# A nanobody against an S4 domain, mutation by mutation

Let us begin with a tyrosine. It sat in a loop of our target, an RNA-binding S4 domain-containing protein from Thermotogales, offering a ring to lean against and a hydroxyl for hydrogen bonding.

The target sequence: MRIDKFLKLSGLIKRRKVSQEMIKAKMVKRNGITLKAGSRISEGDVLEIEFYNKRLKIRVKNLDPKKPEYEVLEETRVWSDSP

The starting nanobody: QVQLVESGGGLVQAGGSLRLSCAASGNIRNIREMGWYRQTPGSQRELVATILITASAGAGNTNYVDSVKGRFTISGDNAKNTVYLQMSSLKPEDTAVYYCNLDQFGIGDDDDEKYWGQGTQVTVSS

That tyrosine was target Y52, with both chains numbered sequentially rather than by an antibody scheme. At the start, binder R29 rested against it, while binder I107 nestled among hydrophobic residues nearby. The binder's CDR2 met a helix at target E21.

Every structure and outcome here came from prediction, with variants judged by a computed interface score and never checked by experiment. Each variant was built on the best design so far, the current lead, and compared with it. Mutations always refer to the binder.

## E to R at position 33, S to N at position 56

This variant was inferior by the score, so the starting design stayed. Binder E33 in CDR1 had made no lasting contact, and S56 in CDR2 had only grazed target K24. The variant could not be placed reliably, which those sparse contacts did not explain.

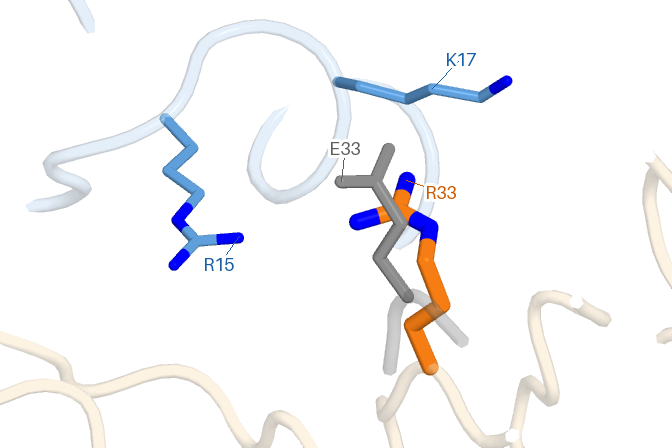
E to R at position 33 near target R15 and K17, with the old side chain gray, the new one orange and target residues blue. Throughout, dashed lines are the polar contacts of just the one model drawn; only those that persist from model to model count as bonds in the text.

## L to T at position 52, G to L at position 108

The score ranked this pair as inferior, and it was dropped. Binder L52 had leaned on target E21, while G108 in CDR3 had formed a backbone-to-backbone hydrogen bond with target L12. No dependable pose emerged. Such close approaches often suit glycine, so leucine may have crowded the spot.

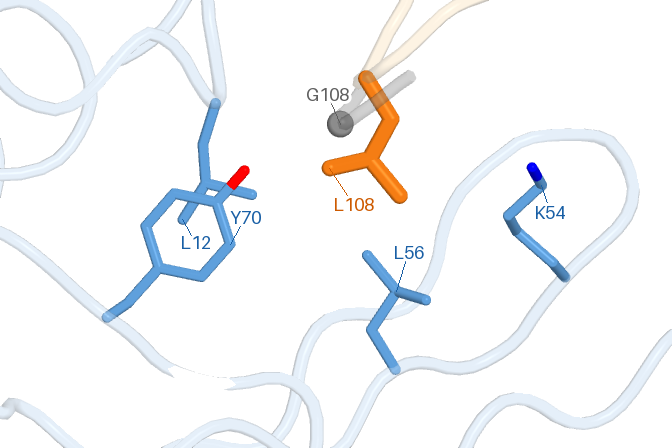
G to L at position 108, with target L12, K54, L56 and Y70.

## R to S at position 29, A to P at position 55

This variant was far superior by the score and became the current lead. Binder S29 still touched target Y52, and binder N27 and Q104 now joined it there. In CDR2, P55 settled against target A25, where alanine had found no steady partner. A smaller residue may have made room around the tyrosine, and proline may have stiffened its loop, but their contributions could not be separated.

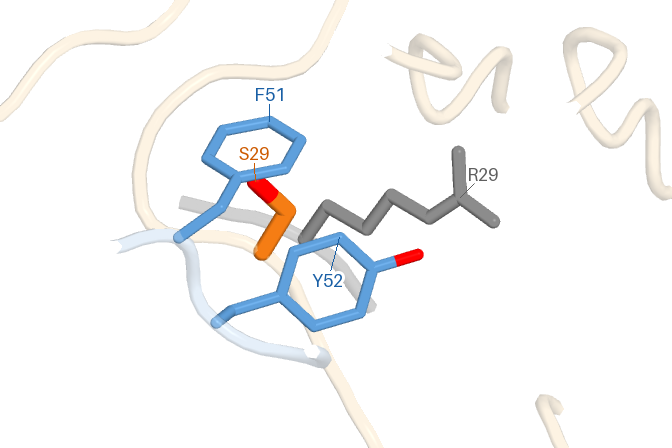
R to S at position 29, with target F51 and Y52.

## Q to W at position 104, G to P at position 106

By the score, these CDR3 mutations were far inferior, and neither was kept. Binder Q104 had both touched and hydrogen-bonded to target Y52, and G106 had brushed target K14. The variant had no trustworthy pose. Tryptophan's bulk or proline's rigidity could have disturbed the loop.

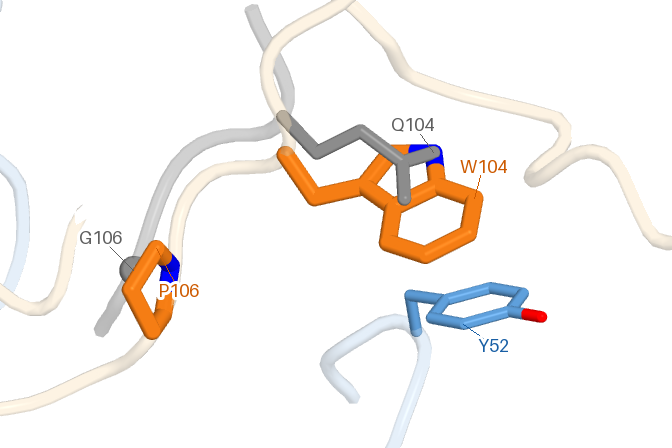
Q to W at position 104 and G to P at position 106, with target Y52.

## I to V at position 28, F to A at position 105

These two proved superior by the score and entered the current lead. Binder V28 only skimmed target Y52 and S80, while A105 retained phenylalanine's partners, target R15 and V18. Binder D103 gained a salt bridge to R15 as E33 lost one, and binder I31 reached V18. The ring therefore seemed dispensable here, although neither mutation could claim the gain alone.

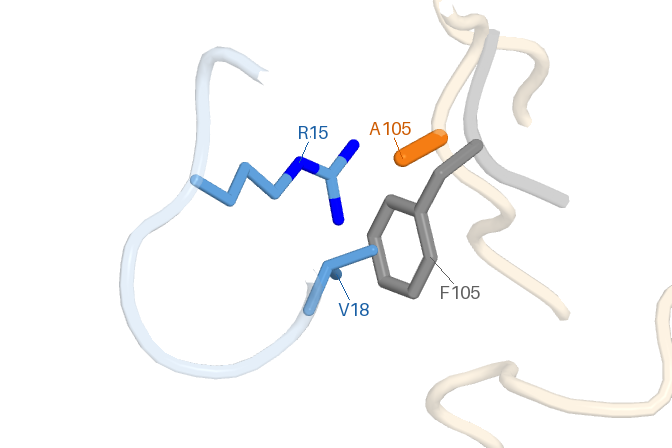
F to A at position 105, with target R15 and V18.

## N to W at position 27, A to V at position 105, D to E at position 112

The trio was far inferior by the score and was set aside. Binder N27 had lain against target Y52 and W79, A105 against R15 and V18, and D112 had formed a salt bridge with R15. All three side chains grew, and the prediction no longer settled on a pose. Size alone seemed an unlikely problem at 105, which had accommodated phenylalanine.

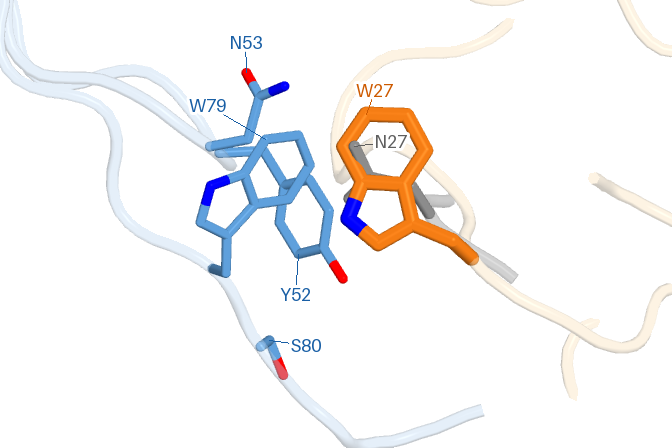
N to W at position 27, with target Y52, N53, W79 and S80.

## S to N at position 56, A to F at position 105

Here the score was about level, so the current lead stood. Binder S56 had hydrogen-bonded to target E21; asparagine did too, also bonding to the backbone of E21 and A25 and touching K24. Binder F105 covered target R15 and V18, but D103 lost its salt bridge and I31 its contact with V18. Gains and losses may have cancelled.

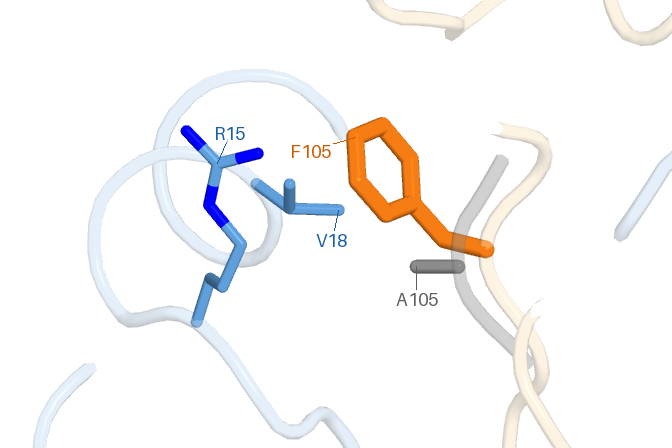
A to F at position 105, with target R15 and V18.

## D to V at position 103, A to F at position 105

This combination came out far inferior by the score and was discarded. Valine could not replace binder D103's salt bridge to target R15, and F105 touched only V18. The pose shifted, pulling binder N27 and S29 off target Y52. The previous variant had tolerated both F105 and the loss of that bridge, so perhaps aspartate also supported the shape of CDR3.

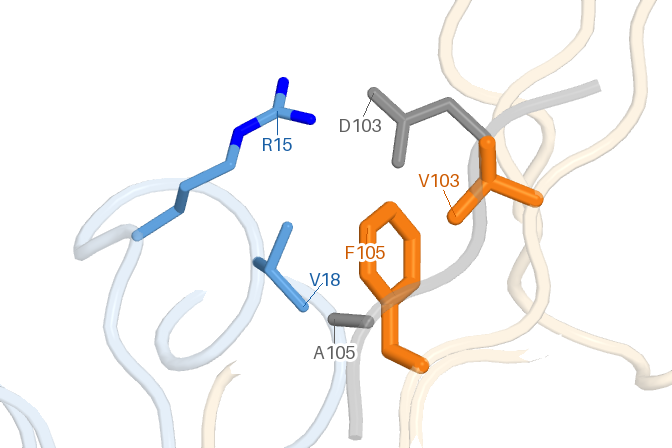
A to F at position 105 and D to V at position 103, with target R15 and V18.

## G to L at position 26, S to V at position 29

The score placed this CDR1 variant as far inferior, leaving the current lead unchanged. Binder G26 had lightly met target S80, D81 and S82, and S29 had sat against Y52. With no convincing pose to inspect, we could only suspect that branched, hydrophobic side chains fitted these spots poorly.

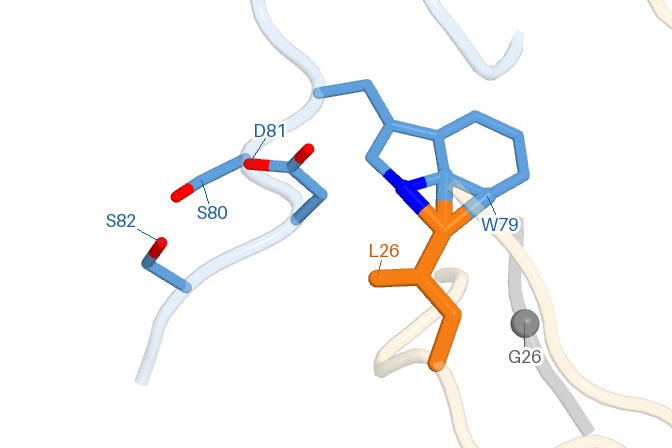
G to L at position 26, with target W79, S80, D81 and S82.

## S to R at position 29, I to T at position 107

These mutations were far inferior by the score and went no further. Binder I107 had been surrounded by target I13, M22, F51, K54 and L56, with a backbone hydrogen bond to K54. The variant's placement was uncertain. Threonine plausibly suited that oily pocket badly, though arginine's return beside target Y52 may also have hurt.

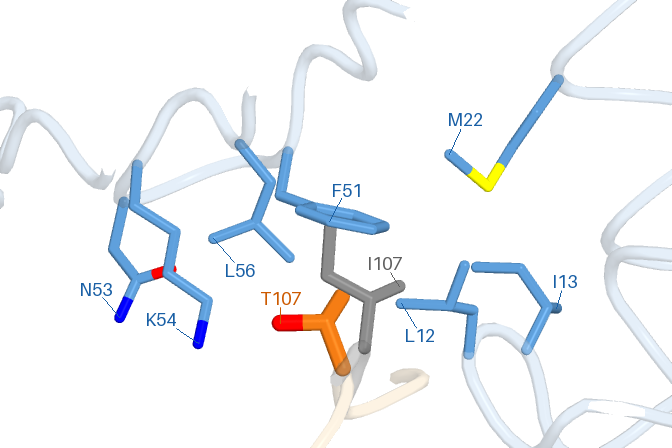
I to T at position 107, with target I13, M22, F51, K54 and L56.

## S to W at position 29, I to M at position 31

Far inferior by the score, this pair was also left behind. Binder S29 had adjoined target Y52, and I31 had fitted against target V18, E21, M22 and M27. No reliable pose remained. Tryptophan may have crowded the tyrosine, or flexible methionine may have filled isoleucine's niche less well.

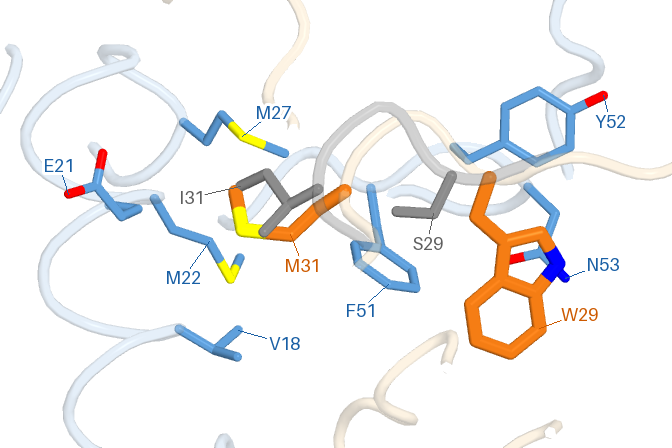
I to M at position 31 and S to W at position 29, with target V18, E21, M22, M27 and Y52.

## N to M at position 27, I to V at position 107

This variant scored as far inferior and was not retained. Methionine at binder position 27 lost asparagine's contacts with target Y52 and W79. Binder V107 still touched target F51 and K54, but lost I13, M22, L56 and the backbone hydrogen bond. Even one carbon less apparently underfilled the pocket, although both losses could have mattered.

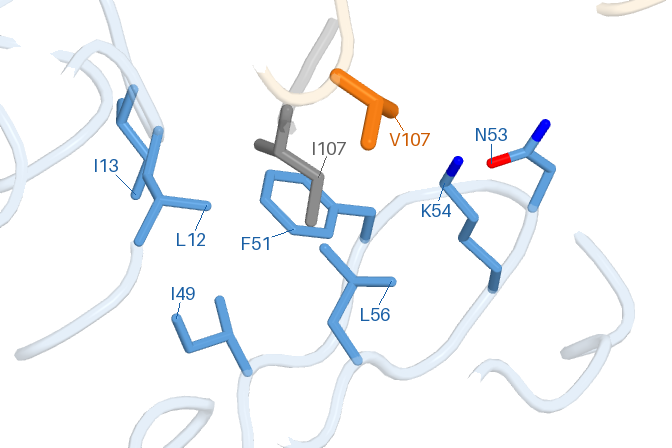
I to V at position 107, with target I13, F51, K54 and L56.

## E to R at position 33, S to N at position 56, A to F at position 105

Together these were superior by the score, and all three passed into the current lead. Binder N56 again added hydrogen bonds to the backbone of target E21 and A25, and F105 lay against R15 and V18. Those two alone had scored level, which pointed to R33, yet it had no steady target contact to explain the gain. Notice, too, that R33 with N56 had been inferior in the starting design: the background mattered.

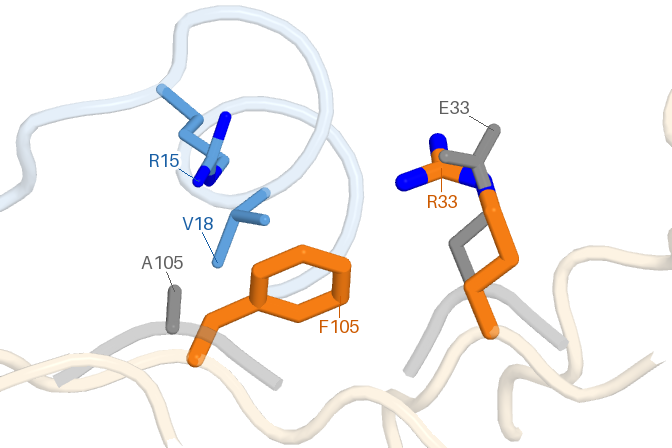
A to F at position 105 and E to R at position 33, with target R15 and V18.

## F to Y at position 105, G to N at position 108

The result was far inferior by the score, and the current lead held. Binder F105 had covered target R15 and V18, and G108 had bonded to the backbone of L12. The pose became unreliable, as with leucine at 108. That suggested a need for glycine, without clearing tyrosine's extra hydroxyl.

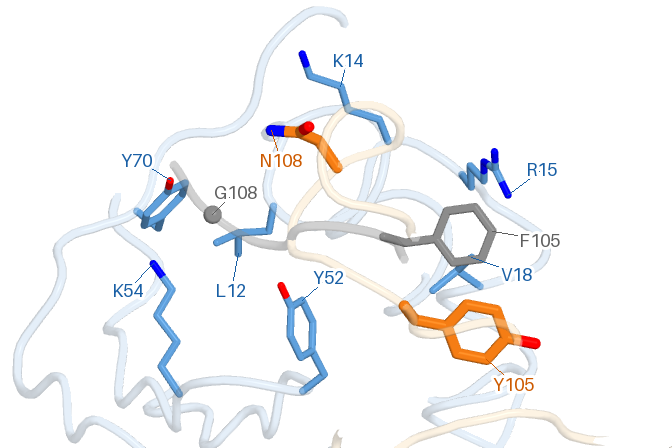
F to Y at position 105 and G to N at position 108, with target L12, R15 and V18.

## I to T at position 31, D to N at position 109

By the score this variant was far inferior, so it was dropped. Binder I31 had pressed against target E21, M22, M27 and F51. Binder D109 had formed a salt bridge with target K54, despite lying near the like-charged E75. No clear pose survived, perhaps because hydrophobic surface and a charge were removed together.

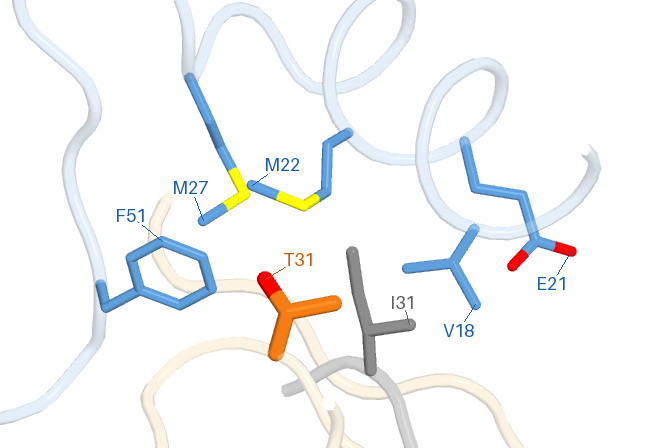
I to T at position 31, with target E21, M22, M27 and F51.

## S to R at position 29, T to P at position 54, Q to L at position 104

These three were far inferior by the score, and none was adopted. Binder T54 had hydrogen-bonded to target E21, and Q104 to target Y52, beside S29. The variant could not be positioned with confidence. Neither proline nor leucine had a side chain able to make those bonds, a possible cause.

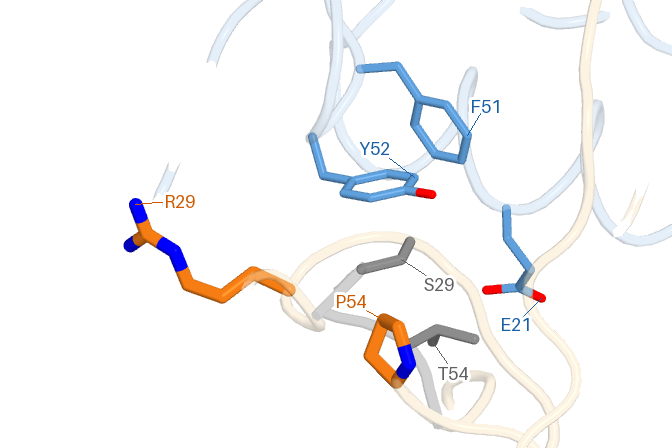
S to R at position 29 and T to P at position 54, overlaid on the earlier design's pose with target E21, F51 and Y52.

## S to I at position 29, L to P at position 52, I to A at position 107

The score rated this variant far inferior, and the current lead remained. Binder S29 had touched target Y52, L52 had rested on target K17, and I107 had filled its hydrophobic pocket. The pose was again in doubt. Alanine probably left a cavity, while proline may have distorted CDR2.

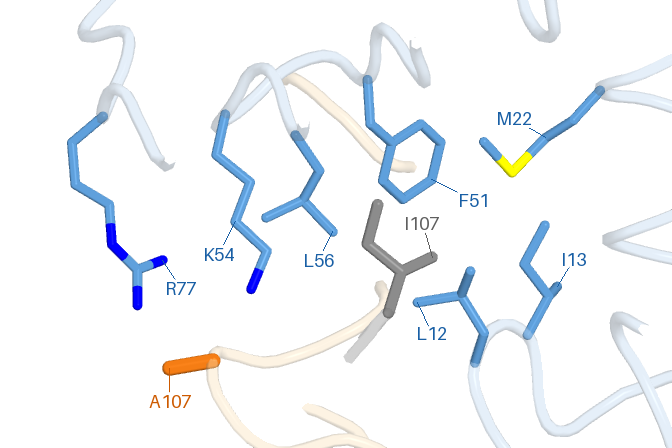
I to A at position 107, overlaid on the earlier design's pose with target I13, M22, F51, K54 and L56.

## What the target asked of a binder

The best design carried I to V at position 28, R to S at position 29, E to R at position 33, A to P at position 55 and S to N at position 56. It was far superior to the start by the score, with a confidently predicted interface.

Its sequence: QVQLVESGGGLVQAGGSLRLSCAASGNVSNIRRMGWYRQTPGSQRELVATILITPNAGAGNTNYVDSVKGRFTISGDNAKNTVYLQMSSLKPEDTAVYYCNLDQFGIGDDDDEKYWGQGTQVTVSS

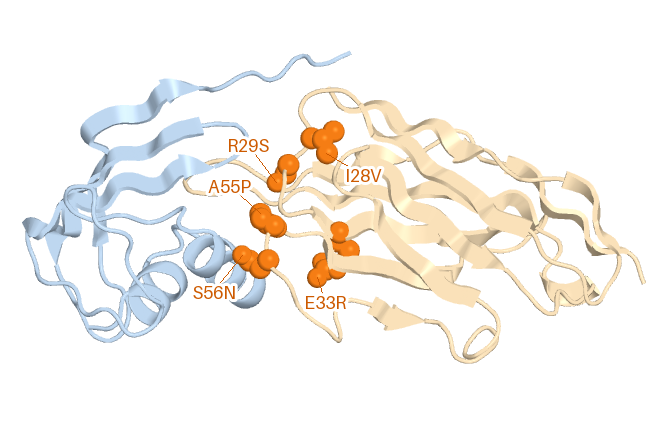
The final complex, with the target pale blue, the binder pale orange and side chains differing from the start as orange spheres.

So what did the predictions favor? They favored isoleucine at binder position 107, filling the pocket of target I13, M22, F51 and L56, and at 31, against target M22, M27 and F51. Around target Y52 they preferred polar binder residues: N27, a small S29 and a hydrogen-bonding Q104. Along the helix, binder T54 and N56 hydrogen-bonded to target E21, with P55 against A25.

In CDR3, binder G108 paired with the backbone of target L12, while position 105 accepted phenylalanine or alanine. Aspartates at 109, 110 and 112 answered the target's basic K54, R77 and R15.

The predictions argued against shrinking binder I107, replacing I31 or G108, enlarging S29, and removing the acid at 103 or 109. Since those mutations always came with others, each warning remained an inference.